# Nanobody replacements at the UvrC GIY-YIG interface

The target is the GIY-YIG domain of UvrABC system protein C from Prochlorococcus marinus.

Target sequence: NDPGCYLMKDGEDRLLYVGKSKKLRNRVRSYFRSGNELSPRISLMVRQVADIELIVTDNESEALTLESNLIKSHQPYFNV

Starting nanobody, numbered sequentially along the chain: QVQLQESGGGLVQAGGSLRLSCAASGSNLDDYLFGWYRQAPGKQRELVAVIFLSYTRQADSVKGRFTISRDNAKNTVYLQMDSLRPEDTAVYYCNAKLVENPALRYWGQGTQVTVSS

Predicted structure:
């Protein structure tokens, strides 16, 4: 349950959303539990998910930097 | 290491039903994103449905006709296929992807579904 980034992808391998967490397993699973409290935008994103990729980092600072770079380079639709 | 064994395929008339099973040995179902995929001759493999924890999603082409589910006690993922059409004819594959390490993915050998008119 490591720090890093998670990449949510649709059924055509398109990147929907990038996020970071200090505990990747917990954060990713929270999107998919019943009774979760997701914003309307994030809920719409989650309903399109067909694949998830994780990139583990050594610490939270590296996860923040990686997240920023991934968002800048890919401009995922559901990231603001 | 997870091993996946599909079963339940066969020949069925249009309008009929089949239930596919994917027995997942060596795994805790909660740790994996499971999917059913299909591939008809000469076509690209396409996603049919996925399940992870309480989340399920069916592809638009089968929405309302196919339902993915699972039984943790039997360590098995299911695809209930109703109102089958000839265009559903394909080899159906079960896929498991370990969420904590998505590079670890596993495929079953596939089960043939043939829908006759």

All structures and binding outcomes here are computed predictions, with no affinity measurements behind them.

## CDR2 and its neighboring loops

The first design gives the binder tryptophan in place of both Leu53 and Tyr55, and is predicted to bind much worse than the starting nanobody. Originally, Leu53 rests against target Arg29, while Tyr55 lies among target Phe32, Val46, Arg47 and Val49, hydrogen bonding to the backbone of all but Phe32. The variant has no reliable pose. Its bulky rings may crowd CDR2, and the start remains the running best.

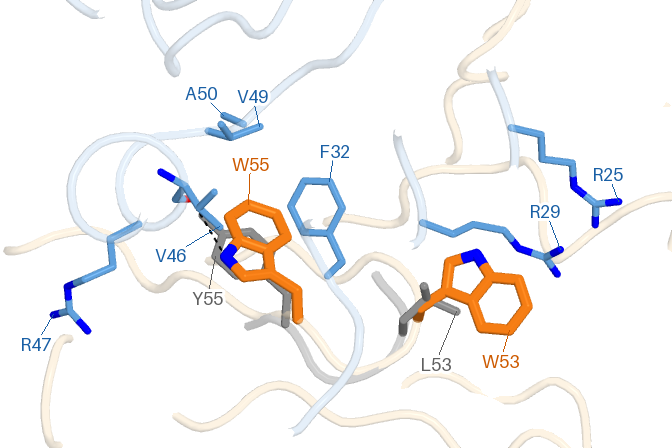
Tryptophan in place of Leu53 and Tyr55 near target Arg29, Phe32 and Val46, with old side chains gray, new ones orange and target residues blue. Only one of the repeated predictions is pictured each time, with dashes for its possible hydrogen bonds; the discussion ignores those that don't recur across predictions.

With asparagine in place of Tyr55 and isoleucine in place of Val99, the predicted effect is strongly negative. Asn55 keeps only target Phe32 as a partner, now bonding to its backbone. In CDR3, Ile99 settles against target Val28, which valine only grazed, but binder Lys97 loses its salt bridge to target Asp51. The lost charge pair may matter as much as the lost ring.

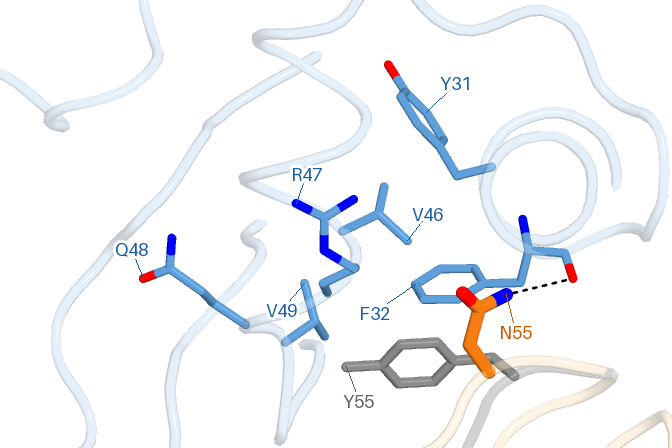
Asparagine in place of Tyr55, with target Phe32, Val46, Arg47 and Val49.

In CDR1, valine in place of Asp30 and isoleucine in place of Leu33 make the nanobody far less likely to bind, by the model. Asp30 had bonded through its backbone to target Arg29, and Leu33 had covered the target strand from Ala50 to Ile52. No dependable pose emerges. Both new side chains branch close to the backbone, which could distort the loop.

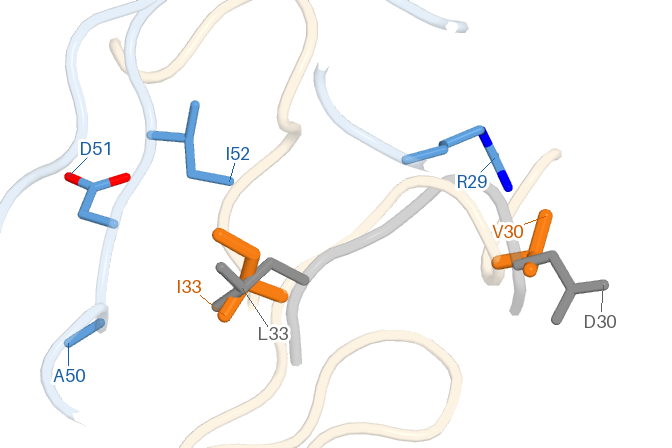
Isoleucine in place of Leu33 and valine in place of Asp30, near target Arg29, Ala50, Asp51 and Ile52.

Threonine in place of Ser54, together with histidine in place of Arg57, leaves predicted binding about the same. Threonine keeps serine's hydroxyl and the bonds to the backbone of target Phe32 and Ser34. Histidine, like arginine, bonds to the backbone of target Arg47 and leans on Gln48. These preserved roles plausibly explain the tie, and neither replacement is kept.

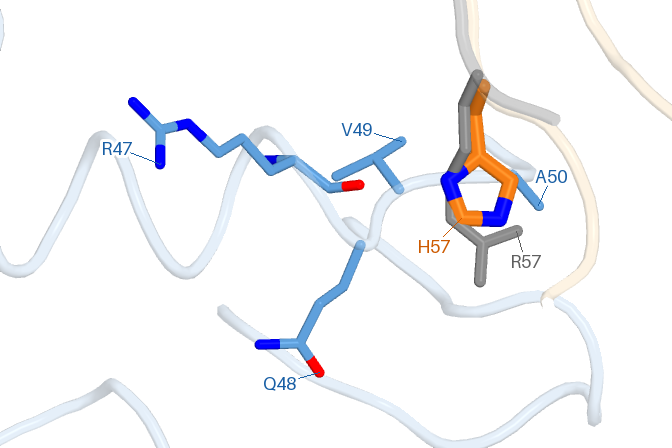
Histidine in place of Arg57, beside target Arg47 and Gln48.

Glutamate in place of Asp31 and lysine in place of Leu33 are predicted to impair binding severely. Asp31 had formed salt bridges with Arg25 and Arg29 on a target helix, and the model cannot place the variant with confidence. Glutamate preserves the charge but lengthens its reach, while lysine may bring an unwelcome charge beside the target's nonpolar Ile52.

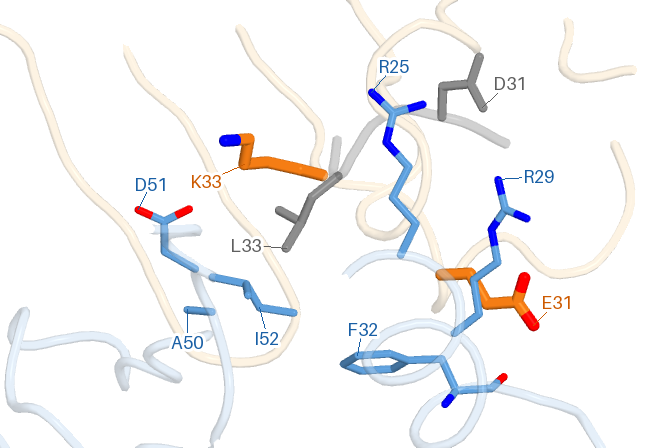
Lysine in place of Leu33 and glutamate in place of Asp31, near target Arg25, Arg29, Asp51 and Ile52.

The next design carries glycine in place of Asp30 and leucine in place of Phe52, and is predicted to bind much worse. The binder's Phe52 had met the target's Phe32, ring against ring. Leucine lacks that flat face, and glycine may loosen CDR1, but without a credible pose neither explanation can be checked.

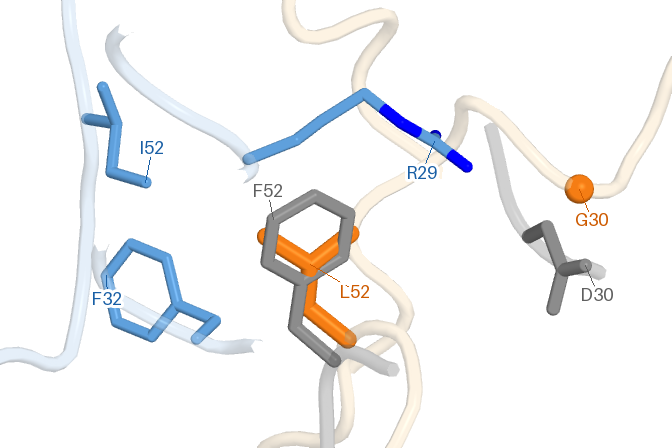
Leucine in place of Phe52 and glycine in place of Asp30, near target Arg29, Phe32 and Ile52.

For isoleucine in place of Phe52 with aspartate in place of Tyr55, the predicted effect is again strongly negative. Both aromatic side chains that touched target Phe32 are gone, and the model finds no settled arrangement. A carboxylate near that nonpolar ring could be costly to shield from water.

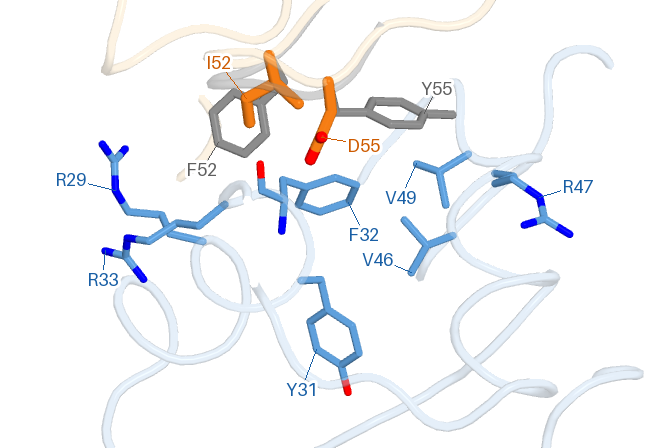
Aspartate in place of Tyr55 and isoleucine in place of Phe52, laid onto the earlier design's pose near target Phe32, Val46 and Val49.

## The target's helices and the adjoining strand

Alanine in place of Ser54 and aspartate in place of Glu100 make no appreciable difference to predicted binding. Ala54 has no hydroxyl, yet bonds backbone to backbone with target Phe32 and nestles against Arg33 and Ser34, suggesting that the hydroxyl is dispensable. Asp100 retains glutamate's salt bridge to target Arg25 and also reaches Arg29. The start is still the running best.

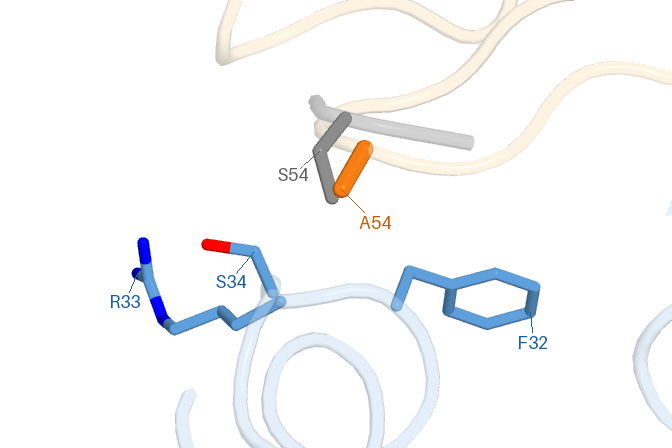
Alanine in place of Ser54, beside target Phe32, Arg33 and Ser34.

With asparagine in place of Arg57 and aspartate in place of Leu98, the nanobody is predicted to bind better. Asn57 keeps the bond to the backbone of target Arg47 but no longer leans on Gln48, and binder Phe52 gains contact with target Arg29. Position 98 has no lasting target contact before or after. The contacts explain little, though both replacements make the binder more negative, which may suit this arginine-rich surface. This design becomes the running best.

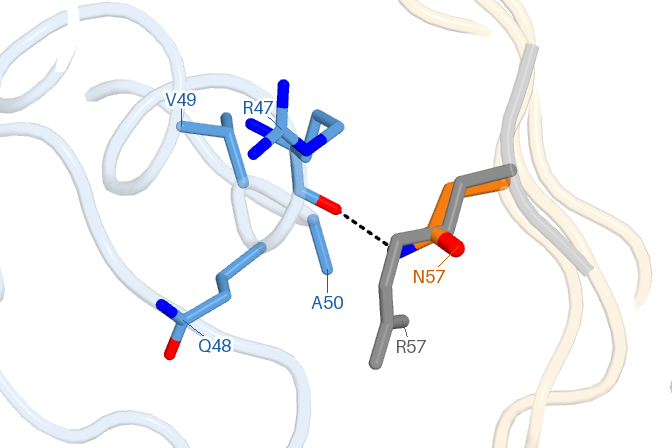
Asparagine in place of Arg57, beside target Arg47 and Gln48.

Arginine in place of Lys97 and tryptophan in place of Val99 are predicted to impair binding greatly. In the running best, Lys97 pairs with target Asp51 and bonds to the backbone of Ile52, while Val99 only brushes target Val28 and Leu54. The variant's placement is uncertain. Arginine keeps the charge, so shape or the extra bulk of the pair may be responsible.

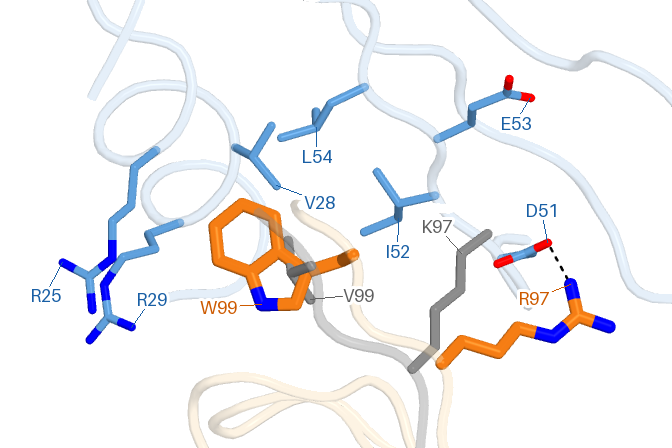
Tryptophan in place of Val99 and arginine in place of Lys97, near target Val28, Asp51, Ile52 and Leu54.

A design with tryptophan in place of Phe52 and aspartate in place of Tyr55 is far less likely to bind, by the model. Binder Phe52 had fitted among target Arg29, Phe32 and Ile52, and no trustworthy pose survives. Tryptophan may be too large there, but Asp55 appeared in an earlier losing design and could suffice to explain the result.

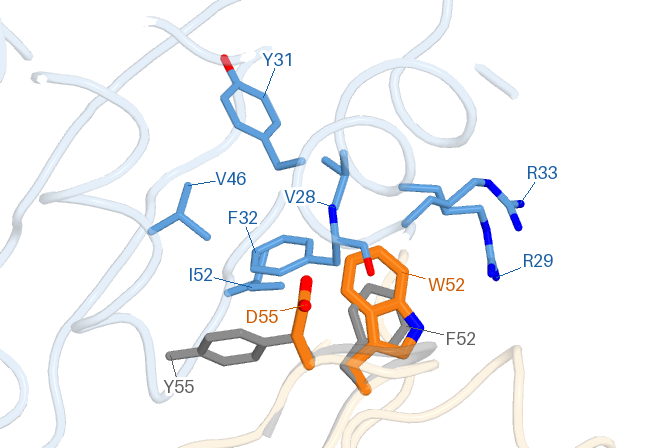
Aspartate in place of Tyr55 and tryptophan in place of Phe52, laid onto the earlier design's pose near target Arg29, Phe32 and Ile52.

Combining tryptophan in place of Leu53 with aspartate in place of Val99 gives much worse predicted binding. Leu53 had lain against target Arg29 and Phe32, and, as in the first design with Trp53, the pose is unresolved. Crowding is one possibility, and a new charge near the target's nonpolar Val28 and Leu54 is another.

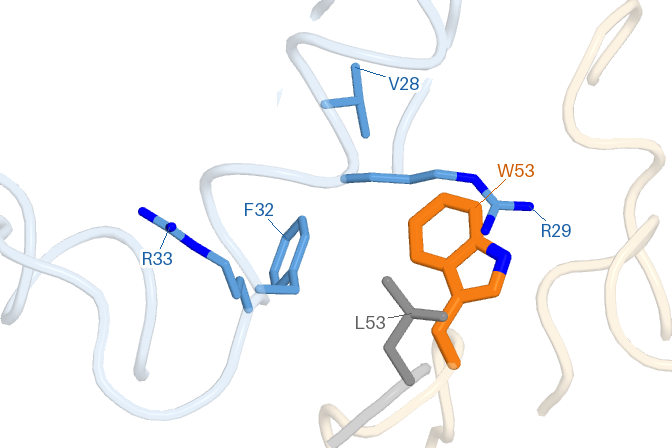
Tryptophan in place of Leu53, near target Arg29 and Phe32.

When CDR1 takes valine in place of Asp31 and asparagine in place of Leu33, the predicted effect is sharply negative. Valine cannot reproduce the salt bridges to target Arg25 and Arg29, and asparagine offers a polar amide where leucine lay against target Asp51 and Ile52. Either mismatch could explain why no convincing complex appears.

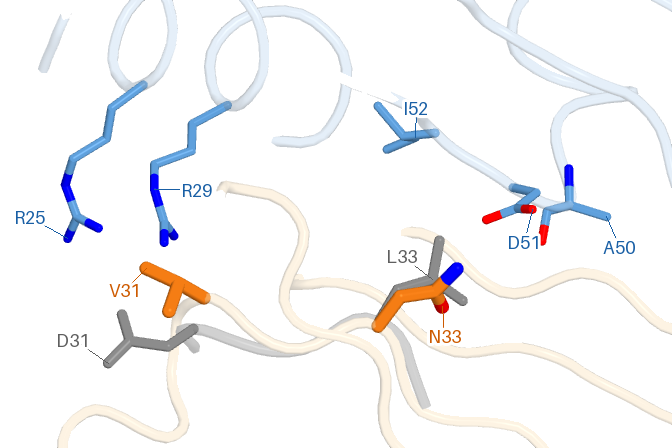
Asparagine in place of Leu33 and valine in place of Asp31, laid onto the earlier design's pose near target Arg25, Arg29 and Ile52.

Glutamate in place of Asp30 and methionine in place of Pro102 are predicted to impair binding. Position 30 trades its backbone bond to target Arg29 for a salt bridge, and methionine retains proline's contacts with target Glu53 and Leu54. However, binder Phe52 leaves target Arg29, and binder Ser54 loses its backbone-to-backbone bond with target Phe32. A new salt bridge may not repay a shift in the neighboring loop.

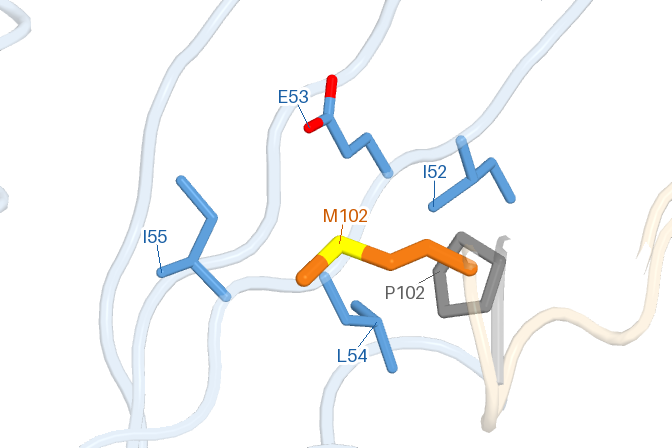
Methionine in place of Pro102, beside target Glu53 and Leu54.

## Around target Phe32 and the interface rim

With isoleucine in place of Phe52 and phenylalanine in place of Tyr55, the design is predicted to bind much worse. Binder Ile52 still touches target Phe32 but misses target Arg29 and Ile52. Phe55 keeps most of tyrosine's packing yet, lacking the hydroxyl, forms none of its bonds to the target backbone. Binder Arg105 also loses a salt bridge to target Asp51, so the cost may be spread across several sites.

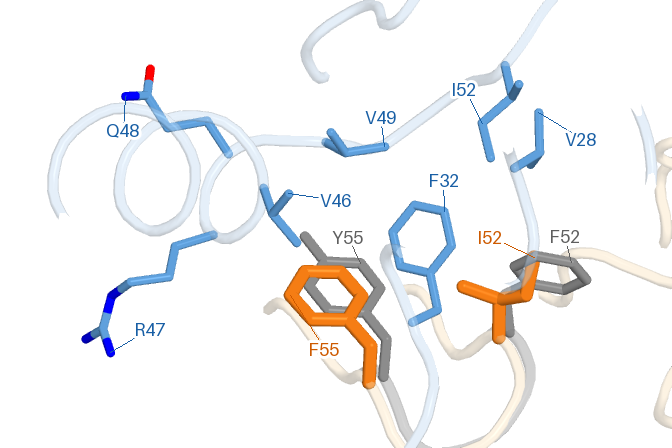
Phenylalanine in place of Tyr55 and isoleucine in place of Phe52, with target Phe32, Val46, Arg47 and Ile52.

Alanine in place of both Asp30 and Val50 makes the nanobody less likely to bind, by the model. Position 30 lets go of target Arg29, while position 50 still touches the target's Ala50. New contacts appear, including binder Val99 against target Ile52, but CDR2 loses contact with target Arg29 through Phe52, along with backbone bonds to target Phe32 and Val46. The binder seems to sit differently, at a net cost.

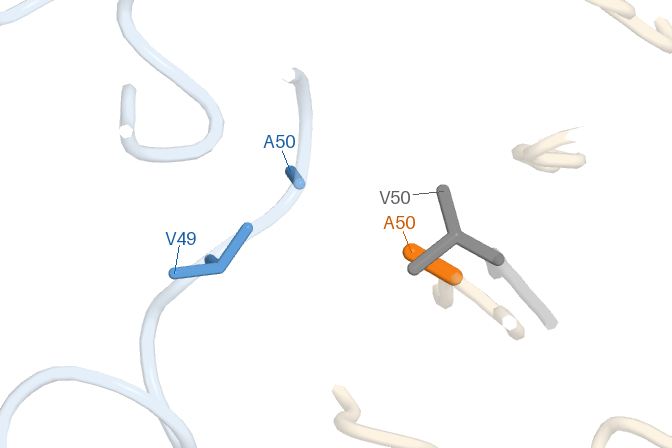
Alanine in place of Val50, beside target Val49 and Ala50.

A design with alanine in place of both Ser54 and Tyr55 is predicted to bind better. Tyrosine's contacts with target Val46, Arg47 and Val49 disappear, and both alanines bond backbone to backbone with target Phe32. Binder Asn57 now rests on target Arg47 and bonds to the backbone of Gln48, while binder Pro102 leaves target Leu54. Small side chains may let CDR2 sit closer, in a way the other replacements at 55 did not. Ala54 earlier appeared in a neutral design, but neither alanine is tested alone. Both join the running best.

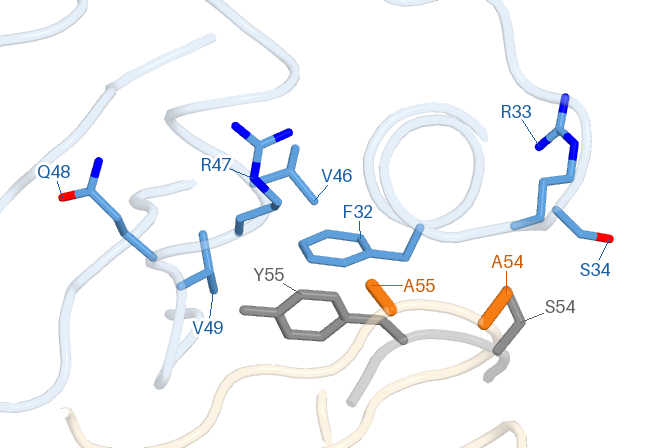
Alanine in place of Tyr55 and Ser54, with target Phe32, Arg33, Ser34 and Val46.

Serine in place of Pro102 and glycine in place of Ala103 are predicted to improve binding. Proline's contact with target Glu53 is lost, and neither new residue holds the target steadily. Binder Glu100 gains contact with target Arg29 as binder Phe52 gives it up. Any benefit is probably indirect, perhaps from a more flexible CDR3 positioning its glutamate. The pair is carried forward.

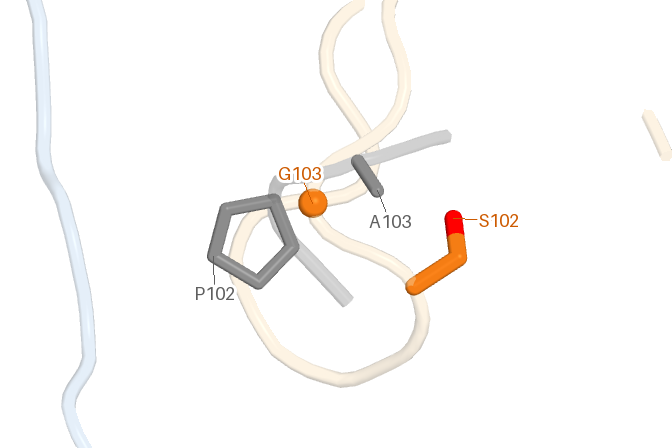
Serine in place of Pro102 and glycine in place of Ala103, with the old binder laid onto the new pose and no target residue close enough to draw.

For glutamine in place of both Asp31 and Leu53, the predicted effect is negative. Gln53 preserves leucine's contacts with target Arg29 and Phe32, but neutral Gln31 merely skims Arg29, where aspartate made a salt bridge. Binder Asp30 also loses its backbone bond to that arginine, although binder Asn57 regains one to the backbone of target Arg47. A weaker CDR1 attachment is the likely cause, and both replacements are dropped.

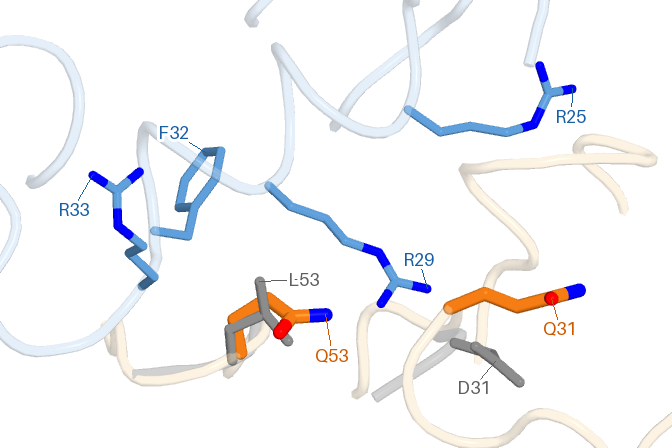
Glutamine in place of Leu53 and Asp31, near target Arg25, Arg29 and Phe32.

## What the target asks of a binder

The best design overall carries Ala54, Ala55, Asn57, Asp98, Ser102 and Gly103. It is predicted to bind far better than the start, with a confidently modelled interface.

Final sequence: QVQLQESGGGLVQAGGSLRLSCAASGSNLDDYLFGWYRQAPGKQRELVAVIFLAATNQADSVKGRFTISRDNAKNTVYLQMDSLRPEDTAVYYCNAKDVENSGLRYWGQGTQVTVSS

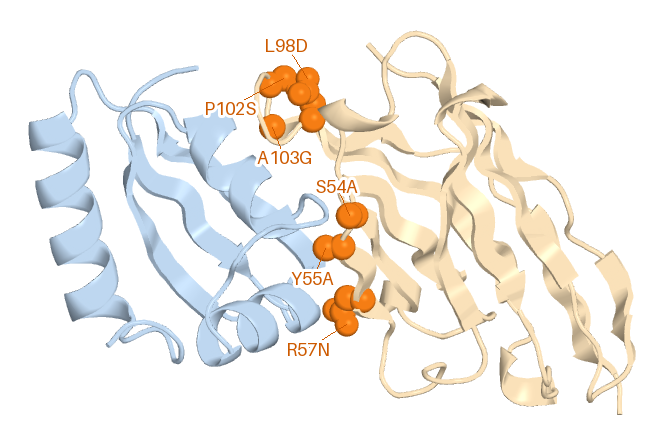
The whole final complex, with the target pale blue, the binder pale orange and side chains that differ from the start as orange spheres.

The predictions favor acidic binder residues facing target Arg25 and Arg29, namely Asp31 and Glu100, with aspartate apparently tolerated at 100 and Asp30 contributing through its backbone. Target Asp51 calls for the opposite charge, supplied by binder Lys97 and Arg105. Between these charged sites, binder Leu33, Val50, Phe52, Leu53 and Val99 provide nonpolar cover for target Phe32, Ala50 and Ile52.

In CDR2, the model prefers the alanine pair at 54 and 55, bonding through the main chain to target Phe32, with a compact polar residue at 57 beside target Arg47 and Gln48. It also favors Asp98 and the flexible Ser102 and Gly103, though none holds the target directly.

Because every replacement came in a pair, the warnings are provisional. The predictions discourage tryptophan at binder positions 52, 53, 55 and 99, aspartate at 55, polar residues at 33, removing the charge at 31, and replacing Asp30 or Phe52.